Editing a minibinder against oligoribonuclease

Our target is oligoribonuclease from Candidatus Comchoanobacteraceae.

The target sequence: MSQEVLVWLDLEMTGLSEHDEIIEVACILTDMDYNQISDDFTRTVHVPLSKLEAMSDVCTQMHQASGLWEDVLKSTNDITRVERDLVTEITNTTSAGTVLYLAGNSIHVDRIFVKKQMPLLDKLLHYRMLDVTAVGMFLKNGFSLPNYIKSKSHRALDDIKESIGEVTHYHKWVVKGHAD

The starting binder sequence: QNSPNYEVIVKQVEKGNEEALREVLYFSSKDDDLREALKKLDKDKLEEVFAKNPDLGEELKEVLQ

Predicted starting complex, target first:
């Protein structure tokens, strides 16, 4: 049987429009039980200062507060280099024929950027995705789901770790309900 | 510098900028403190945005629940 792996991905962007660019990429691979099977992957992607200065006030506030603004200016990466490094990490961690599901919170937003700006990564990913936000929405509707409280770093790697923690919390809650 | 100034962000959204509202709804999936701050949002200032974009009004209701 084919191995199945979750590709936990989080992106930070200059904004949410079609013309906006990826400025941070983080990735962690897990098995289907949410155990980490890769090292942490994190990269910032350089854009010119004029691109950062053109961001909305909301994005500017978020990225300056997190420290991402400065890290982007200092970065020597472009998106092509980051994509190549990430694809290499995935293929070195998994066997041929492994099914790779993109995973994260509101992950469909990230997938739009991946399709446009990281097409080699997109070709490796299965079309089905694990959206932790959607799982939470399902469980909160008609169930007394306890809240999961997230740490607030606003950086992609930390956000991935929070997403994995969130889905693990939901899974444990469902298992406890069935074990009783 | 470790946390956004959520009061400033809410006031930026209250200026009626559709893009700002879309952005805070996206970031609120990752930031529970932002989600709580959005409860203080004066929705009357967004009436034109909601009229043009009923989906955003419904999405905001879902986020605030």
């Amino acid at each position: 049987m084919s191995q199945e792996v979750l590709v936990w991905l989080d992106l930070e962007m200059t904004g949410l429009s079609e013309h906006d660019e990826i400025i941070e990429v983080a990735c962690i691979l897990t098995d289907m039980d949410y155990n980490q099977i890769s090292d942490d992957f994190t990269r910032t992607v350089h854009v010119p200062l004029s691109k950062l200065e053109a961001m909305s006030d909301v994005c500017t506030q978020m990225h300056q507060a997190s420290g991402l603004w400065e890290d982007v200016l200092k970065s020597t990466n472009d998106i092509t280099r980051v994509e190549r490094d990430l694809v290499t990490e995935i293929t070195n961690t998994t066997s041929a024929g492994t099914v790779l599901y993109l995973a994260g919170n509101s992950i469909h937003v990230d997938r739009i950027f991946v399709k446009k700006q990281m097409p080699l990564l997109d070709k490796l990913l299965h079309y089905r995705m694990l959206d932790v936000t959607a799982v939470g929405m399902f469980l909160k509707n008609g169930f007394s789901l306890p809240n999961y409280i997230k740490s607030k770093s606003h950086r992609a790697l930390d956000d991935i770790k929070e997403s994995i923690g969130e889905v693990t919390h939901y899974h444990k809650w469902v298992v406890k309900g069935h074990a009783d | 510098q470790n946390s956004p100034n959520y009061e400033v962000i809410v006031k930026q959204v209250e200026k009626g900028n559709e893009e700002a509202l879309r952005e805070v709804l996206y970031f609120s999936s990752k930031d529970d403190d932002l989600r709580e701050a959005l409860k203080k949002l004066d929705k009357d200032k967004l009436e034109e945005v909601f009229a043009k974009n009923p989906d955003l009004g419904e999405e905001l209701k879902e986020v605030l629940q």

Every structure and effect we discuss is a model's prediction, plausible but untested by experiment.

We begin with three edits to the binder: A to L at position 20, F to Y at position 27 and K to V at position 30. A20 grazes the target's V58, F27 rests against its V58, C59 and M62, and K30 forms a salt bridge with its D10. The combination is predicted to be unfavorable for binding. The model cannot place this binder reliably, so we have no new contacts to read, and we keep the starting sequence as our working design.

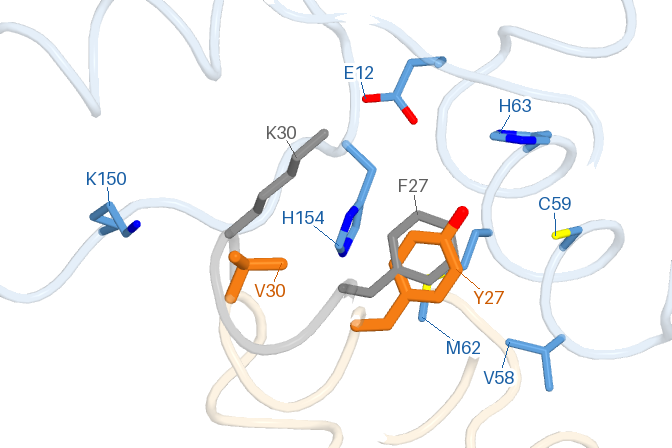
F to Y at position 27 and K to V at position 30, with target E12, V58, C59, M62, H63, K150 and H154; old side chains are gray, new ones orange and target residues blue. Dashes in these pictures mark polar contacts in a single prediction; a bond that most other predictions lack is treated as absent in the text.

Design 2 makes one edit, E to Q at position 19, where the glutamate only brushes the target's S56. This probably improves binding, by the model's estimate, and we carry it forward. Q19 is just as peripheral, though the binder's Q1 gains a hydrogen bond to the backbone of target S66. Removing a negative charge in the region of the target's D57 might help, but the local contacts don't explain the gain.

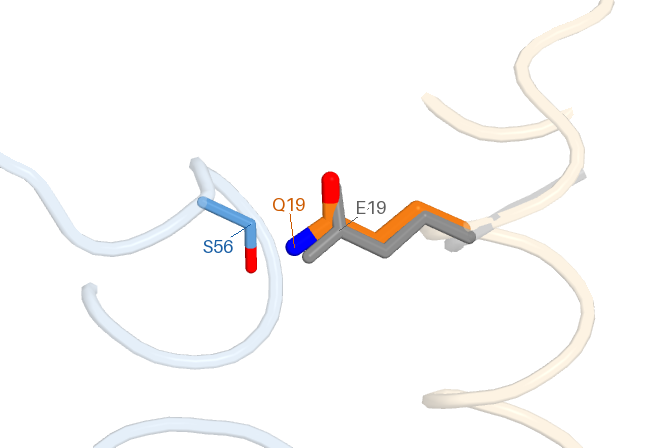
E to Q at position 19, with target S56.

Design 3 tries Q to H at position 12, A to V at position 20 and R to Y at position 22. Q12 lies against the target's D57, while A20 and R22 skim its V58 and L16, respectively. The likely effect, as modelled, is that binding gets much weaker. H12 hydrogen-bonds to D57, Y22 settles against L16, and V20 remains marginal, while the binder's E23 loses contact with V58. Bulkier neighbors may disturb how the second helix sits. Notice that adding contacts need not make a better design.

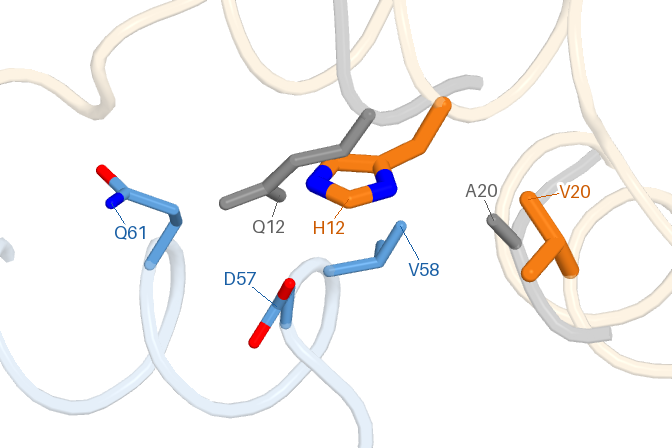
Q to H at position 12 and A to V at position 20, with target D57, V58 and Q61.

Design 4 has N to V at position 2, Y to I at position 26 and D to G at position 31. N2 shares a backbone hydrogen bond with the target's A65, Y26 leans on its L16, and D31 lies against its H154 and hydrogen-bonds to it. In the prediction, this set appears highly detrimental to binding. No dependable pose emerges. Giving up both an aromatic ring and a hydrogen-bonding side chain could be responsible, but we can't separate the edits.

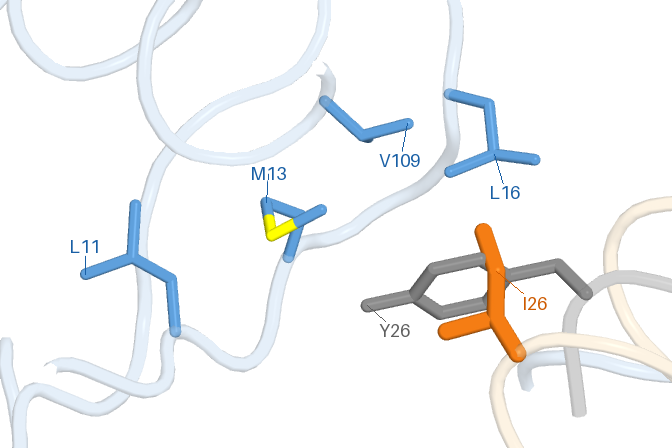
Y to I at position 26, with target L11, M13, L16 and V109.

Design 5 is S to W at position 3, a loop residue that makes only glancing contact with the target's A65. Predicted affinity is compromised. The tryptophan reaches the target's Q61, M62 and H154, even hydrogen-bonding to the histidine, but the binder shifts. It picks up contacts elsewhere while Q1 and N2 lose their hydrogen bonds to target S66 and A65. The large ring seems to fit only at the expense of the earlier arrangement.

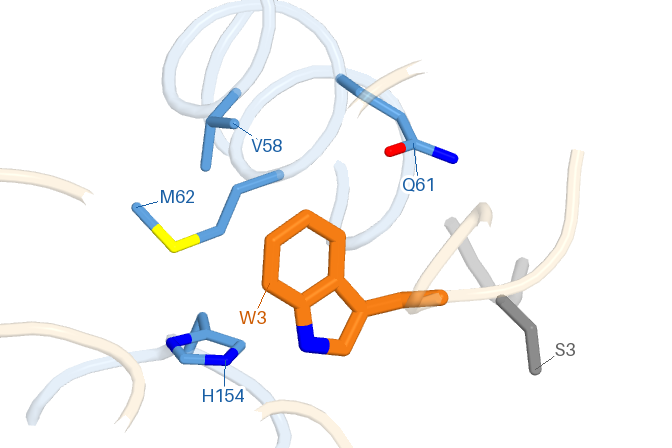
S to W at position 3, with target V58, Q61, M62 and H154.

Design 6 combines L to I at position 25, S to D at position 29 and K to G at position 30. L25 has no lasting contact with the target, S29 is at the fringe of its K150, and K30 forms salt bridges with its D10, E12 and D159. Versus the working design, this one is predicted to bind better, and we keep all three edits.

I25 still stays clear of the target. D29 now pairs with the target's K150 and K152, and G30 makes a backbone-to-backbone hydrogen bond with K152. The binder's F27 extends its reach to H63 and H154, although D33 lets go of K152. Perhaps glycine's flexibility lets the loop settle with the aspartate facing the lysines, outweighing the lost salt bridges. This design alone can't divide the credit.

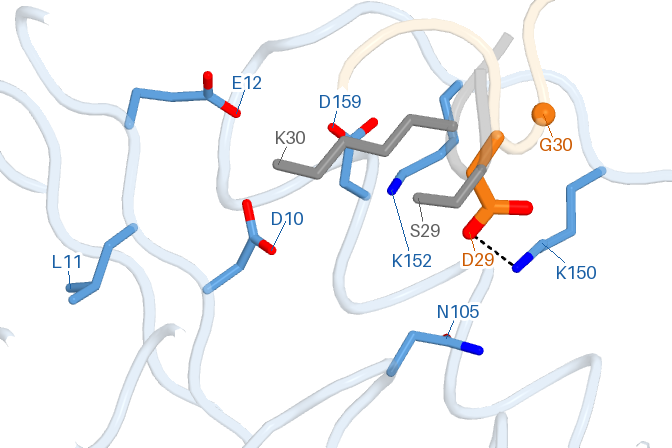
K to G at position 30 and S to D at position 29, with target D10, L11, E12, N105, K150, K152 and D159.

Design 7 brings R to F at position 22, Y to G at position 26 and F to Y at position 27. R22 grazes the target's L16, Y26 rests on it, and F27 nestles among the target's V58, C59, M62, H63 and H154. Together these edits are computed to be strongly unfavorable for binding. F22 meets L16, but G26 hardly does; Y27 misses H63, and the binder's E23 loses C59. Glycine removes a hydrophobic surface and tends to weaken a helix, and tyrosine's hydroxyl may suit this site poorly.

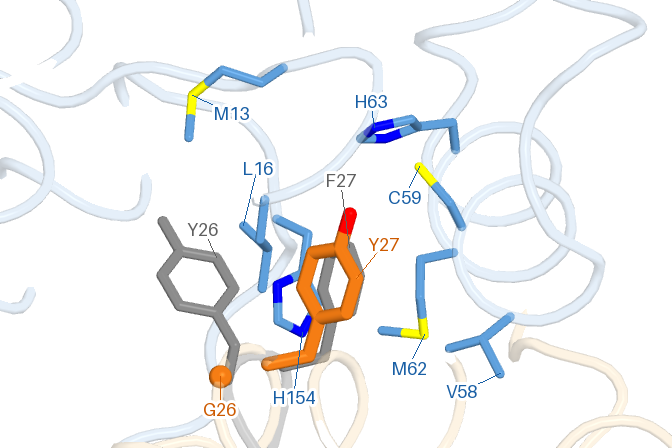
F to Y at position 27 and Y to G at position 26, with target M13, L16, V58, C59, M62, H63 and H154.

Design 8 takes P to F at position 4, F to S at position 27 and D to N at position 31. P4 sits against the target's Q61, M62 and A65, F27 occupies the patch we just saw, and D31 holds the target's H154. The model says this probably impairs binding severely. It finds no convincing placement. A small, polar serine would leave the hydrophobic patch uncovered, though either other edit could contribute.

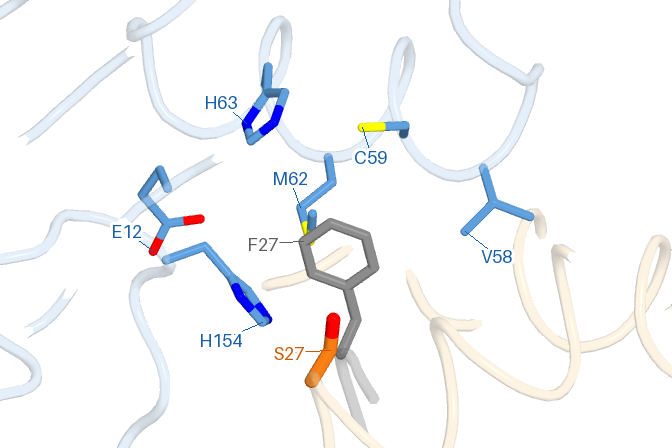
F to S at position 27, with target E12, V58, C59, M62, H63 and H154.

Design 9 concerns the binder's N-terminus: Q to M at position 1, S to M at position 3 and P to L at position 4. Q1 brushes the target's A65 and S153, S3 brushes A65, and P4 contacts Q61, M62 and A65. The expected effect is that binding gets much weaker. The methionines hardly engage, and L4 keeps the proline's partners. Despite some gains elsewhere, the binder's N5 loses its backbone hydrogen bond to Q61, and V8 leaves D57 and Q61. Proline's rigidity may help position the residues that follow it.

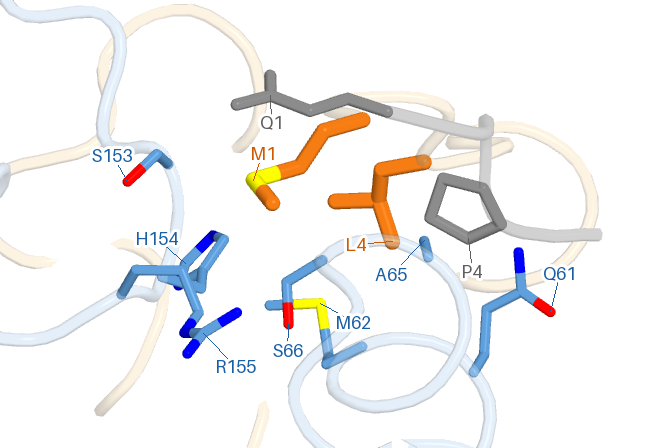
P to L at position 4 and Q to M at position 1, with target Q61, M62, A65, S66, S153, H154 and R155.

Design 10 has N to V at position 2, F to V at position 27 and D to S at position 31. The old residues supply the backbone bond to target A65, the ring beside target M62, and the hydrogen bond to target H154. This set appears very detrimental to predicted binding. The binder's position is left uncertain. Valine is hydrophobic, but may be too short to stand in for phenylalanine; the accompanying edits keep that a guess.

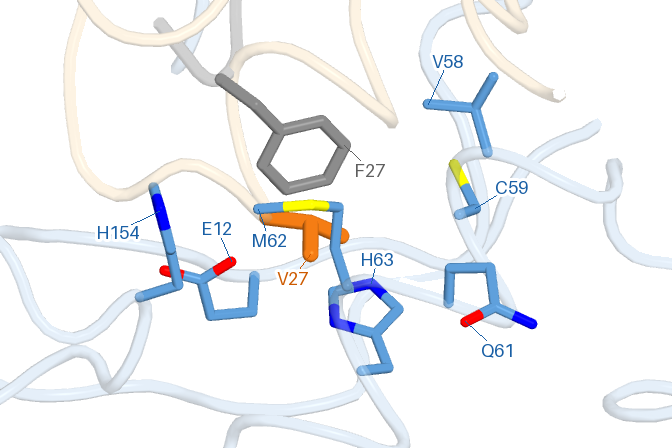
F to V at position 27, with the variant laid onto the earlier design's pose and target E12, V58, C59, Q61, M62, H63 and H154 drawn.

Design 11 tries P to Q at position 4, F to W at position 27 and G to Q at position 30. P4 and F27 both touch the target's M62 and its neighbors, and G30 bonds to the backbone of its K152. Modelled affinity is badly compromised. The binder shifts, with Q4 drifting off the target, W27 missing H63, and Q30 meeting N105 in place of K152. The larger side chains may not fit the previous pose.

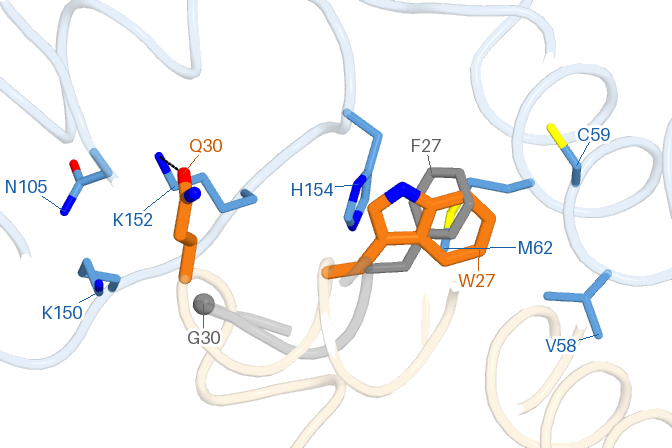
F to W at position 27 and G to Q at position 30, with target V58, C59, M62, N105, K150, K152 and H154.

Design 12 is a reversion, D to S at position 29. The aspartate forms salt bridges with the target's K150 and K152. Versus the working design, this one is predicted to bind far worse. Serine only skims K152, and the binder's G30 loses its backbone bond as well. Here we have an isolated edit, and it suggests that the negative charge both attracts the lysines and holds the loop in place.

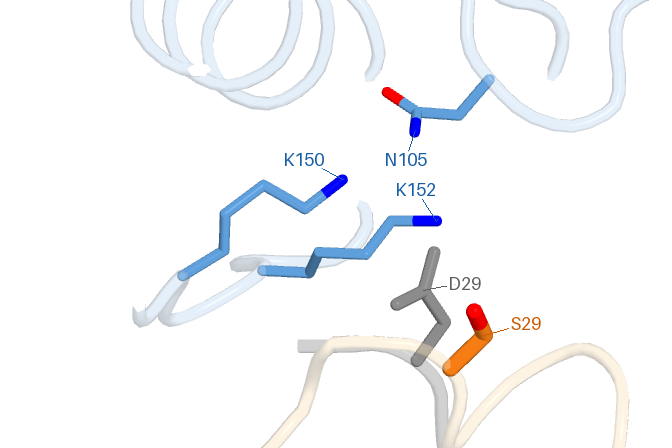
D to S at position 29, with target N105, K150 and K152.

Design 13 makes N to T at position 5, V to L at position 8 and F to R at position 27. N5 touches the target's Q61 and bonds to it through the backbone, V8 lies against D57 and Q61, and F27 covers the patch around V58 and M62. The set is predicted to be very unfavorable for binding. We get no trustworthy pose. Burying arginine's charge in a largely nonpolar site would be costly, though the other edits may matter too.

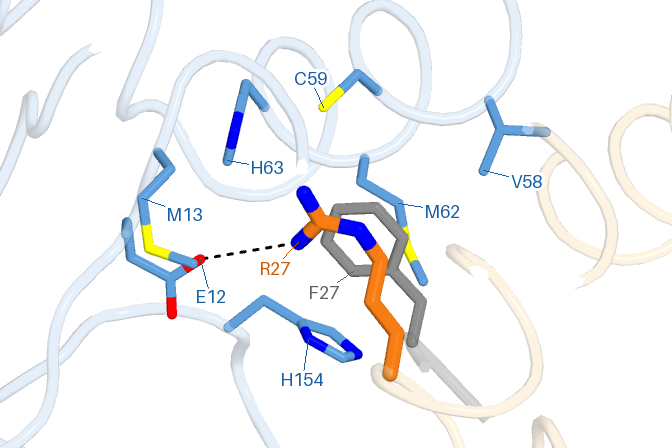
F to R at position 27, with target E12, M13, V58, C59, M62, H63 and H154.

Design 14 has S to N at position 3, A to S at position 20 and D to S at position 31. S3 and A20 graze the target's A65 and V58, respectively, while D31 hydrogen-bonds to its H154. By the model's account, this probably impairs binding greatly. N3 and S20 stay peripheral, and S31 loses the hydrogen bond. The binder's D29 also loses its salt bridge to K150, and G30 its bond to K152. That points to D31 supporting the whole loop, without isolating it.

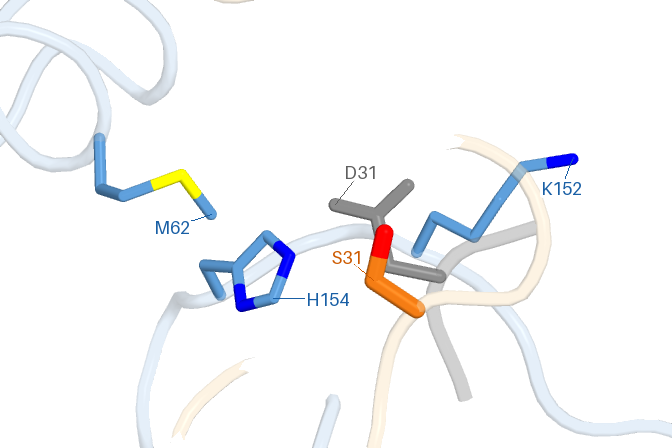
D to S at position 31, with target M62, K152 and H154.

Design 15 changes F to P at position 27 and nothing else. The phenylalanine contacts the target's V58, C59, M62, H63 and H154. The likely effect, in the model, is that binding gets far weaker. Proline makes no stable contact, and the binder adopts a different pose. We have removed the ring and introduced a helix breaker at once, and both plausibly hurt.

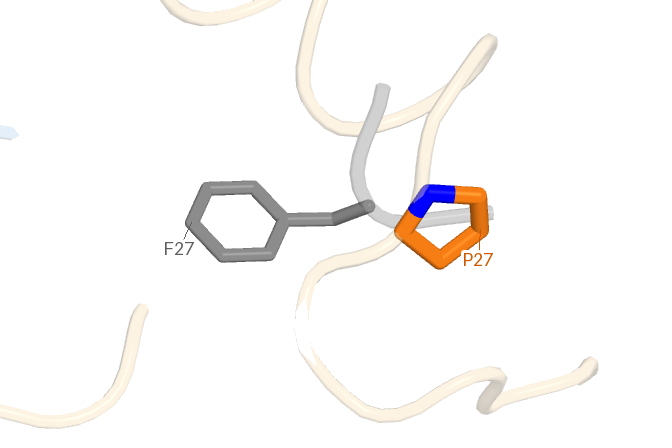
F to P at position 27, with the old binder laid onto the new pose and no target residue close enough to draw.

Design 16 is V to L at position 10, a residue in the binder's first helix with no regular target contact. It appears beneficial to predicted binding, so it joins the working design. Leucine doesn't engage the target either, so contacts offer no explanation. It does favor helices more than valine, and may steady the binder's own fold.

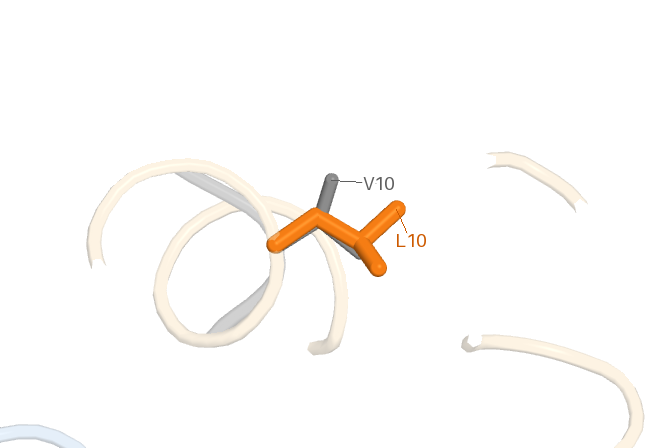
V to L at position 10, with no target residue close enough to draw.

Design 17 takes N to T at position 5 on its own. The backbone of N5 hydrogen-bonds to the target's Q61. Predicted affinity is severely compromised. T5 loses that bond, and despite a few new contacts elsewhere, the binder's P4, V8 and F27 lose touch with Q61, D57 and H63, respectively. Threonine branches close to the backbone and may reshape the approach to the first helix. So the side chain can matter even when the contact comes from the backbone.

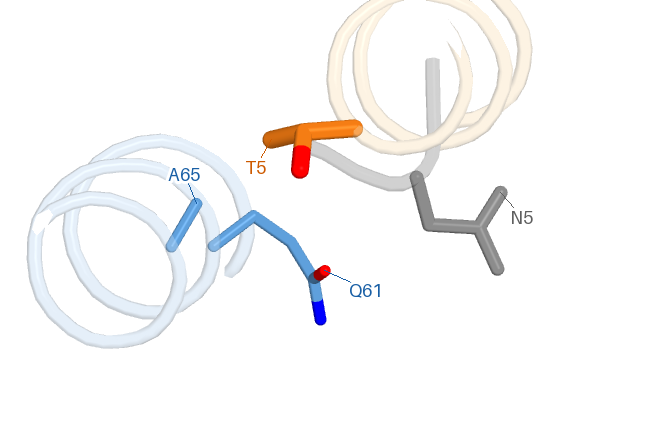
N to T at position 5, with target Q61 and A65.

Design 18 combines N to D at position 5, E to Y at position 23 and Y to R at position 26. N5 bonds to the target's Q61, E23 lies along its L16, V58 and C59 and hydrogen-bonds to S56, and Y26 rests on L16. Versus the working design, this one is expected to bind much worse. The model settles on no reliable pose. Bulk at 23 or charge at 26 could spoil the fit around L16, but we can't single out an edit.

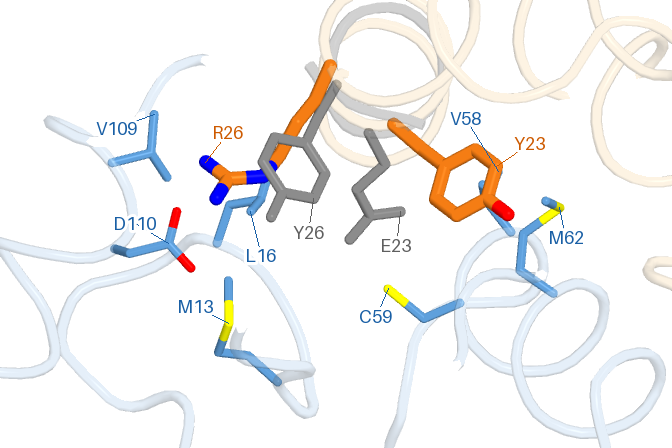
E to Y at position 23 and Y to R at position 26, with the variant laid onto the earlier design's pose and target M13, L16, V58, C59, M62, V109 and D110 drawn.

That leaves design 16 as our best, with a confidently modelled interface and far better predicted binding than the start. It carries V to L at position 10, E to Q at position 19, L to I at position 25, S to D at position 29 and K to G at position 30.

Its sequence: QNSPNYEVILKQVEKGNEQALREVIYFSDGDDDLREALKKLDKDKLEEVFAKNPDLGEELKEVLQ

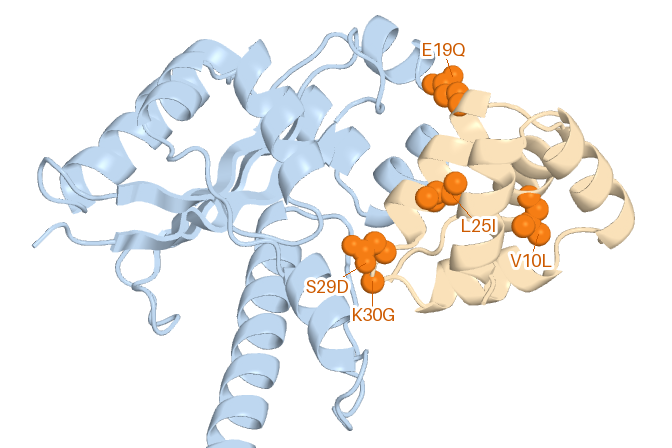
The whole final complex, with the target pale blue, the binder pale orange and the side chains that differ from the start as orange spheres.

So what does this target want? The predictions favor phenylalanine at binder position 27, against the target's V58, C59, M62, H63 and H154. Every design replacing it fares worse, although only proline is tested alone. Beside it, the binder's E23, V24 and Y26 cover the target's hydrophobic L16 and V58, with E23 also bonding to S56. Along the target's helix from D57 to A65, the predictions favor keeping the binder's rigid P4, backbone-bonding N5, nonpolar V8 and I9, and polar Q12.

In the binder's loop, they favor aspartate at 29, glycine at 30 for the backbone bond to target K152, and aspartate at 31 for target H154. The case for D29 comes from its reversion, since its salt bridges are not among the final model's main contacts. Away from the main interface, modest edits at 10 and 19 are predicted to help. What the predictions discourage is tryptophan at 3, threonine at 5, losing the ring at 27 or the charge at 29, and buying new contacts at the cost of an established pose.